Q: The target is a DUF2087 domain-containing protein, and the binder is a nanobody.

Target sequence: MTEKPLTHKQALAAVIQALGGSWDTERAMLALRVAGYWPPDDEAAGKEARRNLRELADDGLIVRPESDQAVYRLA

Starting design: QGQLVESGGGLVQPGGSLRLSCADAGSTFRLALLGWYRQAPGKERELVARIGVSGSTEYADFVKGRFTISRDNAKSTLYLQMNSLKPEDTAMYYCAKLVLNLDSSAYDYWGQGTRVTVSA

The predicted pose of the binder on its target:
């Protein structure tokens, strides 16, 4: 009975909602690895993490409390 | 000390099947990367399969479709269905989980292992 997998974005969102706190690129990279995203190198992992954080912010789940820092928190 | 307990190992003939289970007494199972590893005598521990929170899976090349990893979040249990077993699959099998915590650290937790012996 295997359910359809979550996207990496959905899995990151679930982790953010469960843990709260501050989310920078490095923390998002770890969460994506835990979610099942296993890219060949850190550059790819970092790009995906930044993309997903931006998309979740565009969706309204998270915000950047300080616009000059790449750190997000739940909205 | 691990919060993970493996079971289901045993002695089986070549071509046989076993289903390994890994019960997690901890509270973080649903948010963990889970994996099965094995270590044969005189060899290094090696990844067999892993399954992410998303449900994405990865298998070592030697598995060749014979094993299936799965997770049941409601029961906090990880499984490995092992079919078409060969003598070279003889090893201690360990489950592991990787979790994040509030301070941006990640921790590995390991079980104590269950023995699988494949012998005529």
């Amino acid at each position: 009975m295997t359910e359809k997998p979550l996207t990496h974005k959905q899995a990151l969102a679930a982790v953010i909602q469960a843990l709260g706190g501050s989310w920078d690129t490095e923390r998002a990279m770890l969460a994506l690895r835990v979610a099942g995203y296993w890219p060949p190198d850190d550059e790819a992992a970092g790009k995906e993490a930044r993309r997903n954080l931006r998309e979740l912010a565009d969706d309204g789940l998270i915000v950047r409390p300080e616009s000059d820092q790449a750190v997000y928190r739940l909205a | 000390q691990g919060q993970l307990v493996e079971s289901g190992g045993g002695l089986v003939q070549p071509g046989g099947s076993l289903r390994l289970s890994c019960a997690d007494a901890g509270s973080t199972f649903r948010l963990a990367l889970l994996g099965w590893y094995r270590q044969a005598p005189g060899k290094e521990r090696e990844l067999v399969a892993r399954i992410g929170v998303s449900g994405s899976t990865e298998y070592a090349d030697f598995v060749k479709g014979r094993f299936t990893i799965s997770r049941d979040n409601a029961k906090s249990t990880l499984y490995l269905q092992m079919n078409s077993l060969k003598p070279e699959d003889t090893a201690m099998y360990y489950c592991a989980k990787l979790v994040l915590n509030l301070d941006s650290s990640a921790y590995d937790y390991w079980g104590q292992g269950t023995r699988v012996t494949v012998s005529a």

How does this design sit on the target?

A: Its CDR2 loop lies where a target helix runs into a loop. Binder Val53 makes backbone hydrogen bonds with target Val34 and Ala35, and binder Ser54 does so with target Leu6 and Ala35. Binder Leu33, Arg50 and Glu58 gather around target Trp38, while the CDR3 leucines cover target Leu19, Leu30, Ala31 and Val34. Numbering is sequential along each chain, with no antibody scheme. All structures and binding outcomes here are computed, not measured.

Q: What does the substitution V53F do in CDR2?

A: The mutant is expected to be a much stronger binder and becomes the running best. Phenylalanine keeps valine's packing against target Val34 and Ala35 and extends to Ala11, though its backbone bond to Ala35 drops out. Binder Ser54 and Ser56 also gain packing. The ring probably fills hydrophobic space that valine is too short to reach.

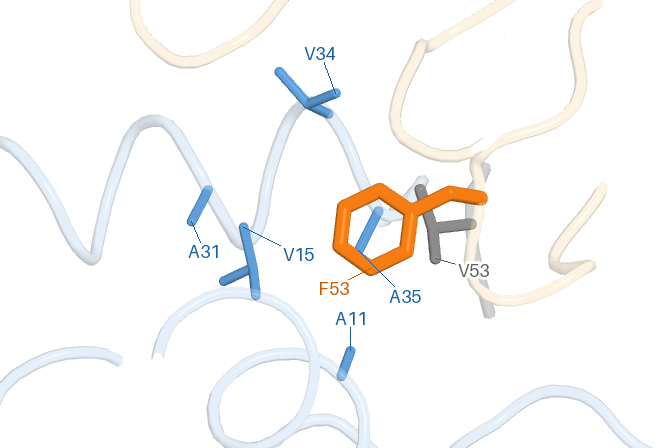
V53F beside target Ala11, Val34 and Ala35, with the old side chain gray, the new one orange and target residues blue. In every panel, a dashed line is a polar contact in that particular model; the discussion ignores those that don't recur across predictions.

Q: And R50M, at the start of CDR2?

A: A much weaker binder is expected, so Arg50 stays. Arginine lies against target Trp38, whereas methionine finds no lasting contact. Arginine's flat, positively charged end suits an aromatic face, which may be what methionine lacks.

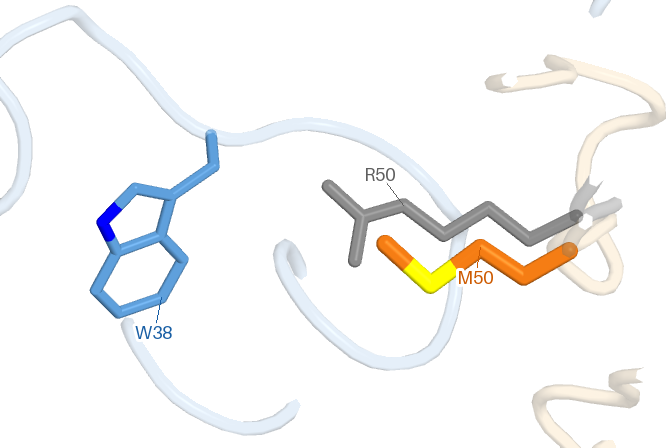
R50M beside target Trp38.

Q: What about F53G together with E58L?

A: This pair is expected to bind much more weakly. Gly53 makes backbone bonds with target Val34 and Ala35, but the ring's packing is gone. Binder Glu58 only grazes target Trp38, and leucine there has no stable partner. Losing the ring is a plausible cause, though this mutant does not separate the substitutions.

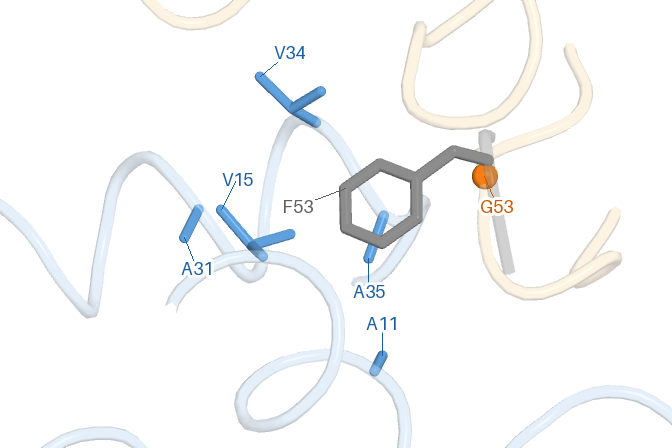
F53G with target Ala11, Val15, Val34 and Ala35.

Q: How does R50I fare?

A: It is expected to be a much weaker binder. The mutant cannot be placed reliably on the target, so its contacts are unknown. Presumably a short, branched side chain cannot replace arginine against target Trp38.

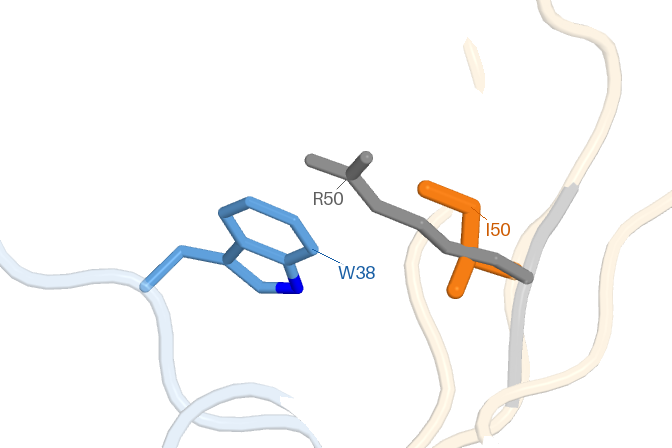
R50I laid onto the earlier design's pose, beside target Trp38.

Q: And an aromatic residue there, R50W?

A: Again the prediction is a much weaker binder. Tryptophan does rest against target Trp38, as arginine does, so contact alone seems insufficient. Arginine's charge or particular shape may matter.

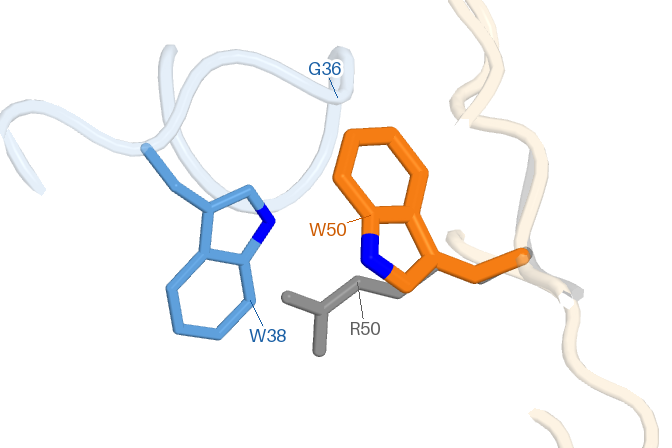
R50W near target Gly36 and Trp38.

Q: What happens with S54L, also in CDR2?

A: Weaker binding is expected, and serine stays. Leucine reaches target Ala11, but gives up packing on Tyr37, the backbone bond with Leu6 and serine's side-chain bond to the Ala35 backbone. A small hydroxyl group appears to suit this exposed target backbone better than added hydrophobic bulk.

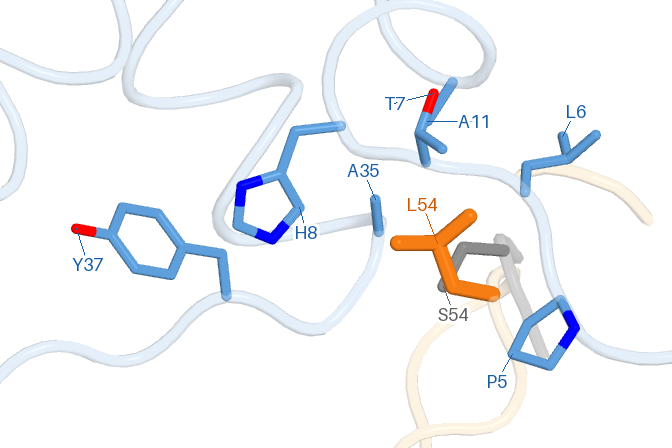
S54L among target Leu6, Ala11, Ala35 and Tyr37.

Q: What does G55N do next door?

A: Predicted binding is about the same, so the running best keeps glycine. Gly55 only brushes target Pro5 and Ala35, and asparagine only brushes Pro5. The added side chain seems to have little to engage.

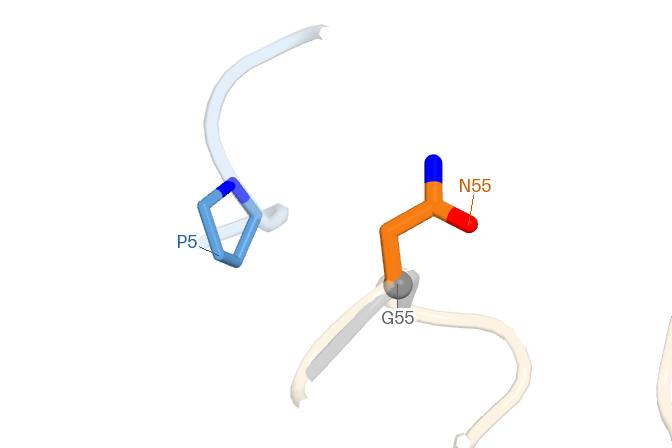
G55N beside target Pro5.

Q: What about a larger ring, with F53W?

A: That mutant is expected to be a weaker binder. Tryptophan adds contacts with target Leu6 and Val15, and its backbone bond moves from target Val34 to Ala35. However, binder Ser54 loses its hold on target Leu6, and binder Ser56 leaves target Pro5. The bigger ring may gain its contacts at its neighbors' expense.

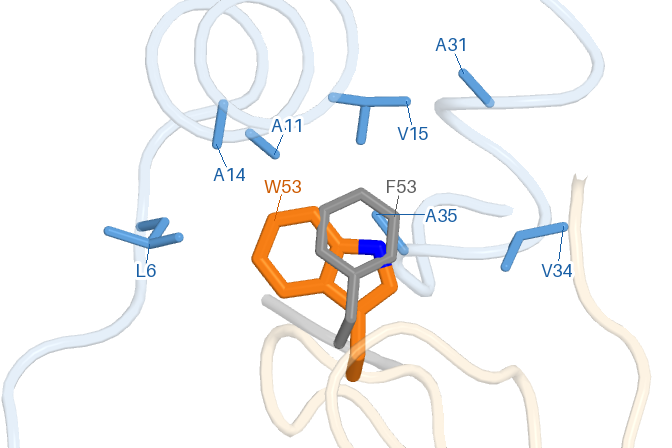
F53W among target Leu6, Ala11, Val15, Val34 and Ala35.

Q: How do G55Q and S56E do together?

A: They are expected to give a weaker binder. Gln55 gains a hydrogen bond to target Glu3. Glu56 still touches target Gly36 and Tyr37, but lacks serine's packing on Pro5 and its bond to the Gly36 backbone. Those losses may outweigh the new bond, though neither substitution is tested alone.

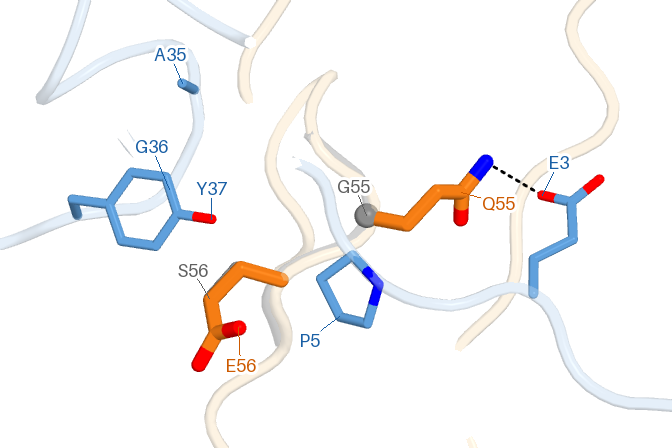
G55Q and S56E near target Glu3, Pro5, Gly36 and Tyr37.

Q: Over in CDR3, what does L100I do?

A: Essentially no change in binding is expected, and Leu100 stays. Both isomers sit against target Leu19, Leu30 and Ala31, with isoleucine trading Val15 and Trp23 for Val34. This hydrophobic patch apparently accepts either aliphatic shape.

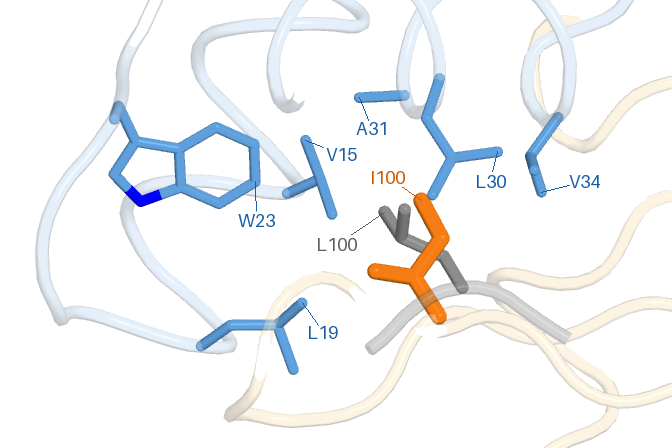
L100I among target Val15, Leu19, Trp23, Leu30, Ala31 and Val34.

Q: And S56N, back in CDR2?

A: This mutant is expected to be a stronger binder, so the running best now carries V53F and S56N. Like serine, asparagine touches target Pro5 and Gly36 and bonds to the Gly36 backbone, though it leaves Tyr37. Binder Phe53 gains a backbone bond with target Ala35, and binder Glu58 settles against target Trp38. The benefit may come from how the whole loop sits.

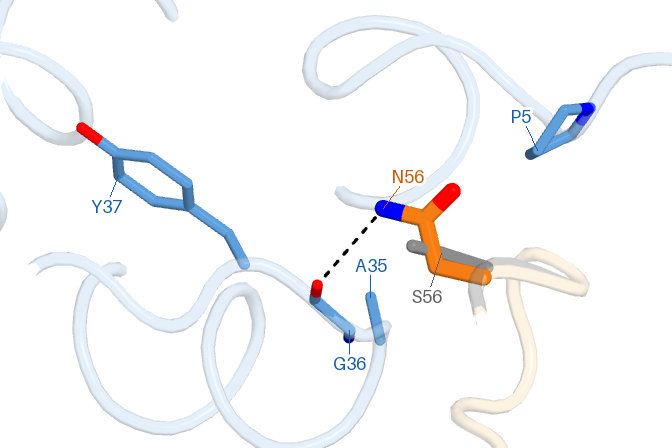
S56N beside target Pro5, Ala35, Gly36 and Tyr37.

Q: What comes of combining R50V and L100I?

A: A much weaker binder is predicted. Val50 still touches target Trp38, and Ile100 trades target Trp23 for Val34, but the nanobody shifts and its Leu31 leaves target Val15. Since L100I alone makes little difference in the earlier background, losing arginine is the likelier cause.

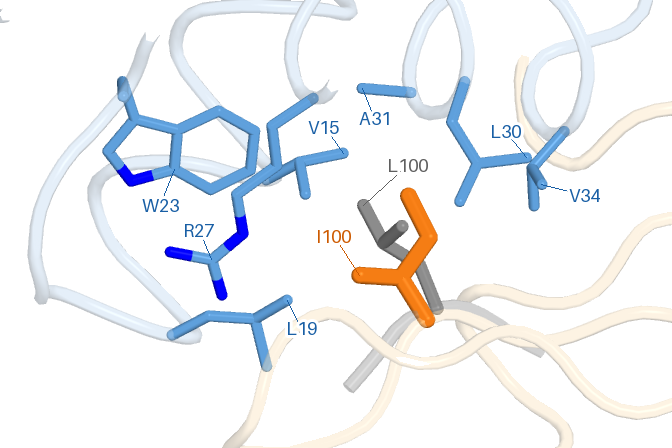
L100I with target Leu19, Trp23, Leu30, Ala31 and Val34.

Q: And F53V with N56W?

A: Together they are expected to bind much more weakly. No dependable arrangement on the target emerges, so new contacts cannot explain it. The pair removes both the Phe53 ring and the Asn56 amide that bonds to target Gly36, and either loss could contribute.

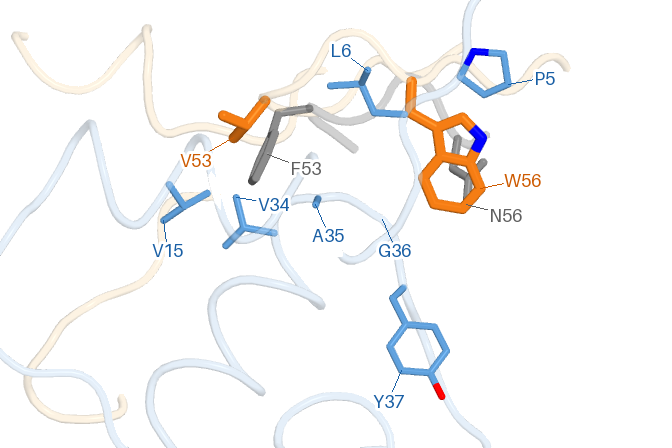
F53V and N56W with target Pro5, Val15, Val34, Ala35 and Gly36.

Q: What does F53I do by itself?

A: It is expected to make a much weaker binder. Isoleucine retains the packing and backbone bonds at target Val34 and Ala35, but falls short of Ala11 and Val15. Binder Leu31 also loses target Val15. Hydrophobicity without the ring's reach appears not to be enough.

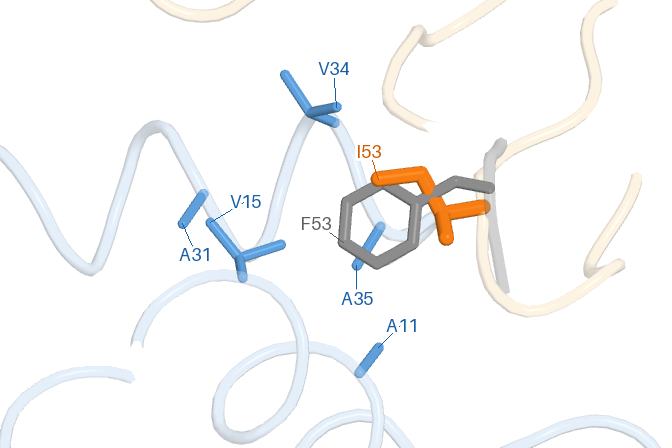
F53I facing target Ala11, Val15, Val34 and Ala35.

Q: How about N101G and S104G in CDR3?

A: A stronger binder is expected, and both substitutions join the running best. Asn101 and Ser104 hardly meet the target. Gly101 makes a backbone hydrogen bond to target Arg27, while Gly104 remains peripheral. Binder Phe53 gains target Leu6, and binder Leu100 exchanges target Trp23 for Val34. Glycine's flexibility may let the loop settle more comfortably, but the credit belongs to the pair.

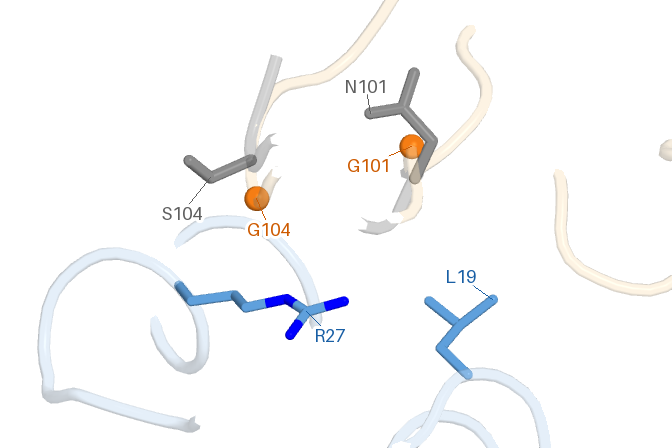
N101G and S104G near target Leu19 and Arg27.

Q: With those glycines in place, what does F53I do?

A: It is still expected to be a much weaker binder. Isoleucine holds target Val34 and Ala35 but misses Leu6, Ala11 and Val15, and binder Leu31 and Ser54 lose packing too. The preference for phenylalanine holds in both backgrounds.

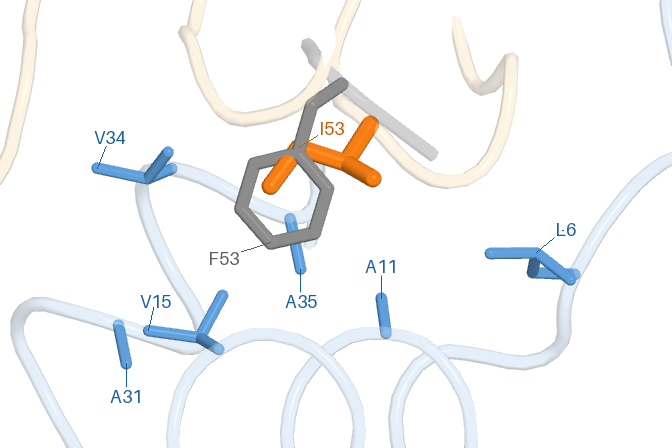
F53I among target Leu6, Ala11, Val15, Val34 and Ala35.

Q: What about T57L in CDR2?

A: Binding is expected to stay about level, so threonine is kept. Either side chain only skims target Trp38, and no other contacts change, suggesting that this position contributes little directly.

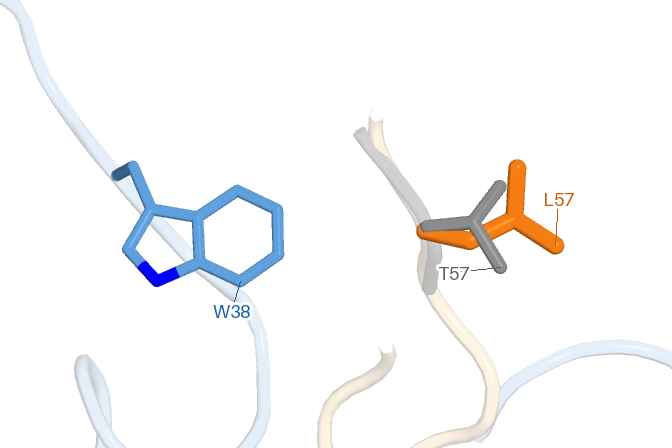
T57L near target Trp38.

Q: And L100Y with G101Y in CDR3?

A: The prediction is a much weaker binder. Tyr100 covers most of leucine's patch and adds hydrogen bonds to target Arg27. Tyr101, however, loses glycine's backbone bond to that arginine and scarcely reaches target Leu19, while binder Leu31 leaves target Val15. The rings may crowd or constrain the loop, though their separate effects are unknown.

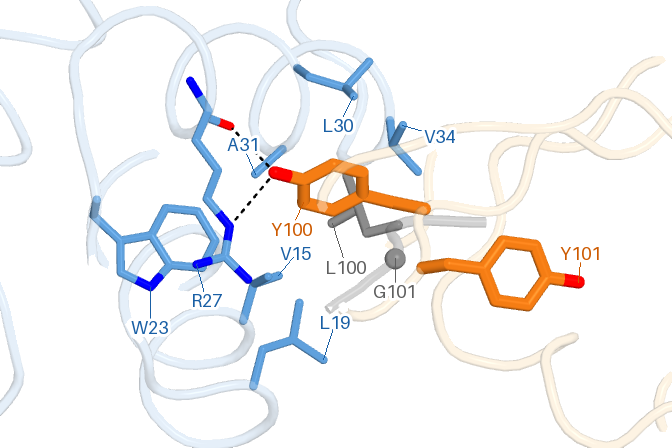
L100Y and G101Y among target Val15, Leu19, Trp23, Arg27 and Leu30.

Q: What does G52A do in CDR2?

A: This mutant is expected to be a much weaker binder, and glycine stays. Gly52 lightly touches target Val34, Ala35, Gly36 and Trp38. Alanine presses against Ala35 and Trp38, but binder Phe53 loses its backbone bonds with target Val34 and Ala35. Even a methyl group seems enough to wedge the backbones apart.

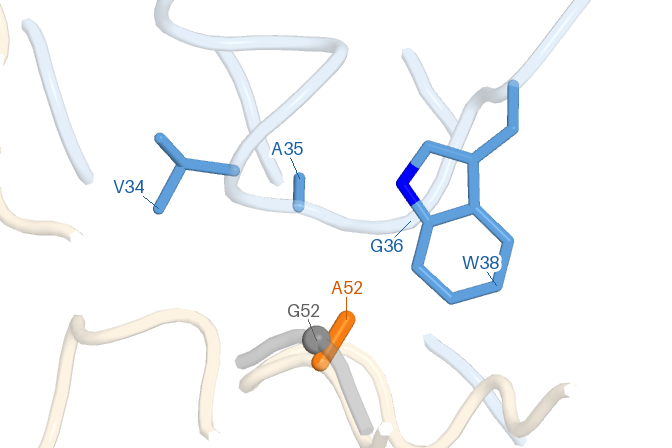
G52A beside target Val34, Ala35, Gly36 and Trp38.

Q: Which design comes out best overall?

A: The one carrying V53F, S56N, N101G and S104G. It has a confidently modelled interface and is expected to be a much stronger binder than the starting design.

Final design: QGQLVESGGGLVQPGGSLRLSCADAGSTFRLALLGWYRQAPGKERELVARIGFSGNTEYADFVKGRFTISRDNAKSTLYLQMNSLKPEDTAMYYCAKLVLGLDGSAYDYWGQGTRVTVSA

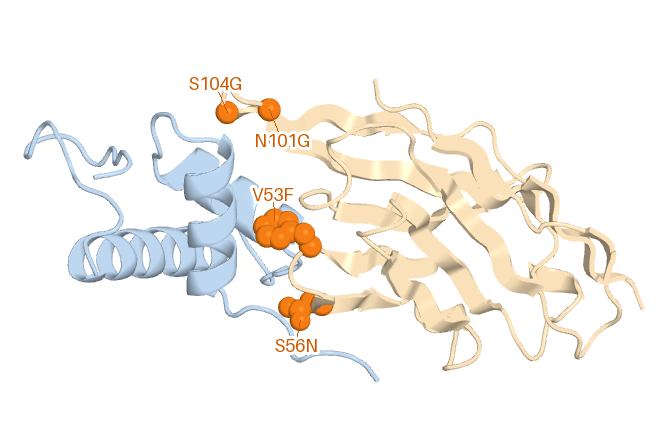
The whole final complex, with the target pale blue, the binder pale orange and side chains that differ from the start as orange spheres.

Q: What does this target want from a binder?

A: The predictions favor a CDR2 that lies close along the target backbone at Val34, Ala35 and Gly36. On the binder, that means glycine at 52 to leave room, phenylalanine at 53 to reach target Ala11 and Val15, and small hydrogen-bonding side chains nearby, serine at 54 and asparagine at 56. Binder Arg50, against target Trp38, is preferred over every replacement tried.

In CDR3, they favor leucine or isoleucine at 100 over the hydrophobic patch around target Leu19, Leu30 and Ala31, along with the glycine pair at 101 and 104. Binder positions 55 and 57 tolerate the single substitutions tried, without benefit.

They disfavor replacing Arg50, adding a side chain at 52, going smaller or larger than phenylalanine at 53, putting leucine at 54, and pairing tyrosines at 100 and 101. Extra contact tends not to pay here when it costs existing backbone hydrogen bonds.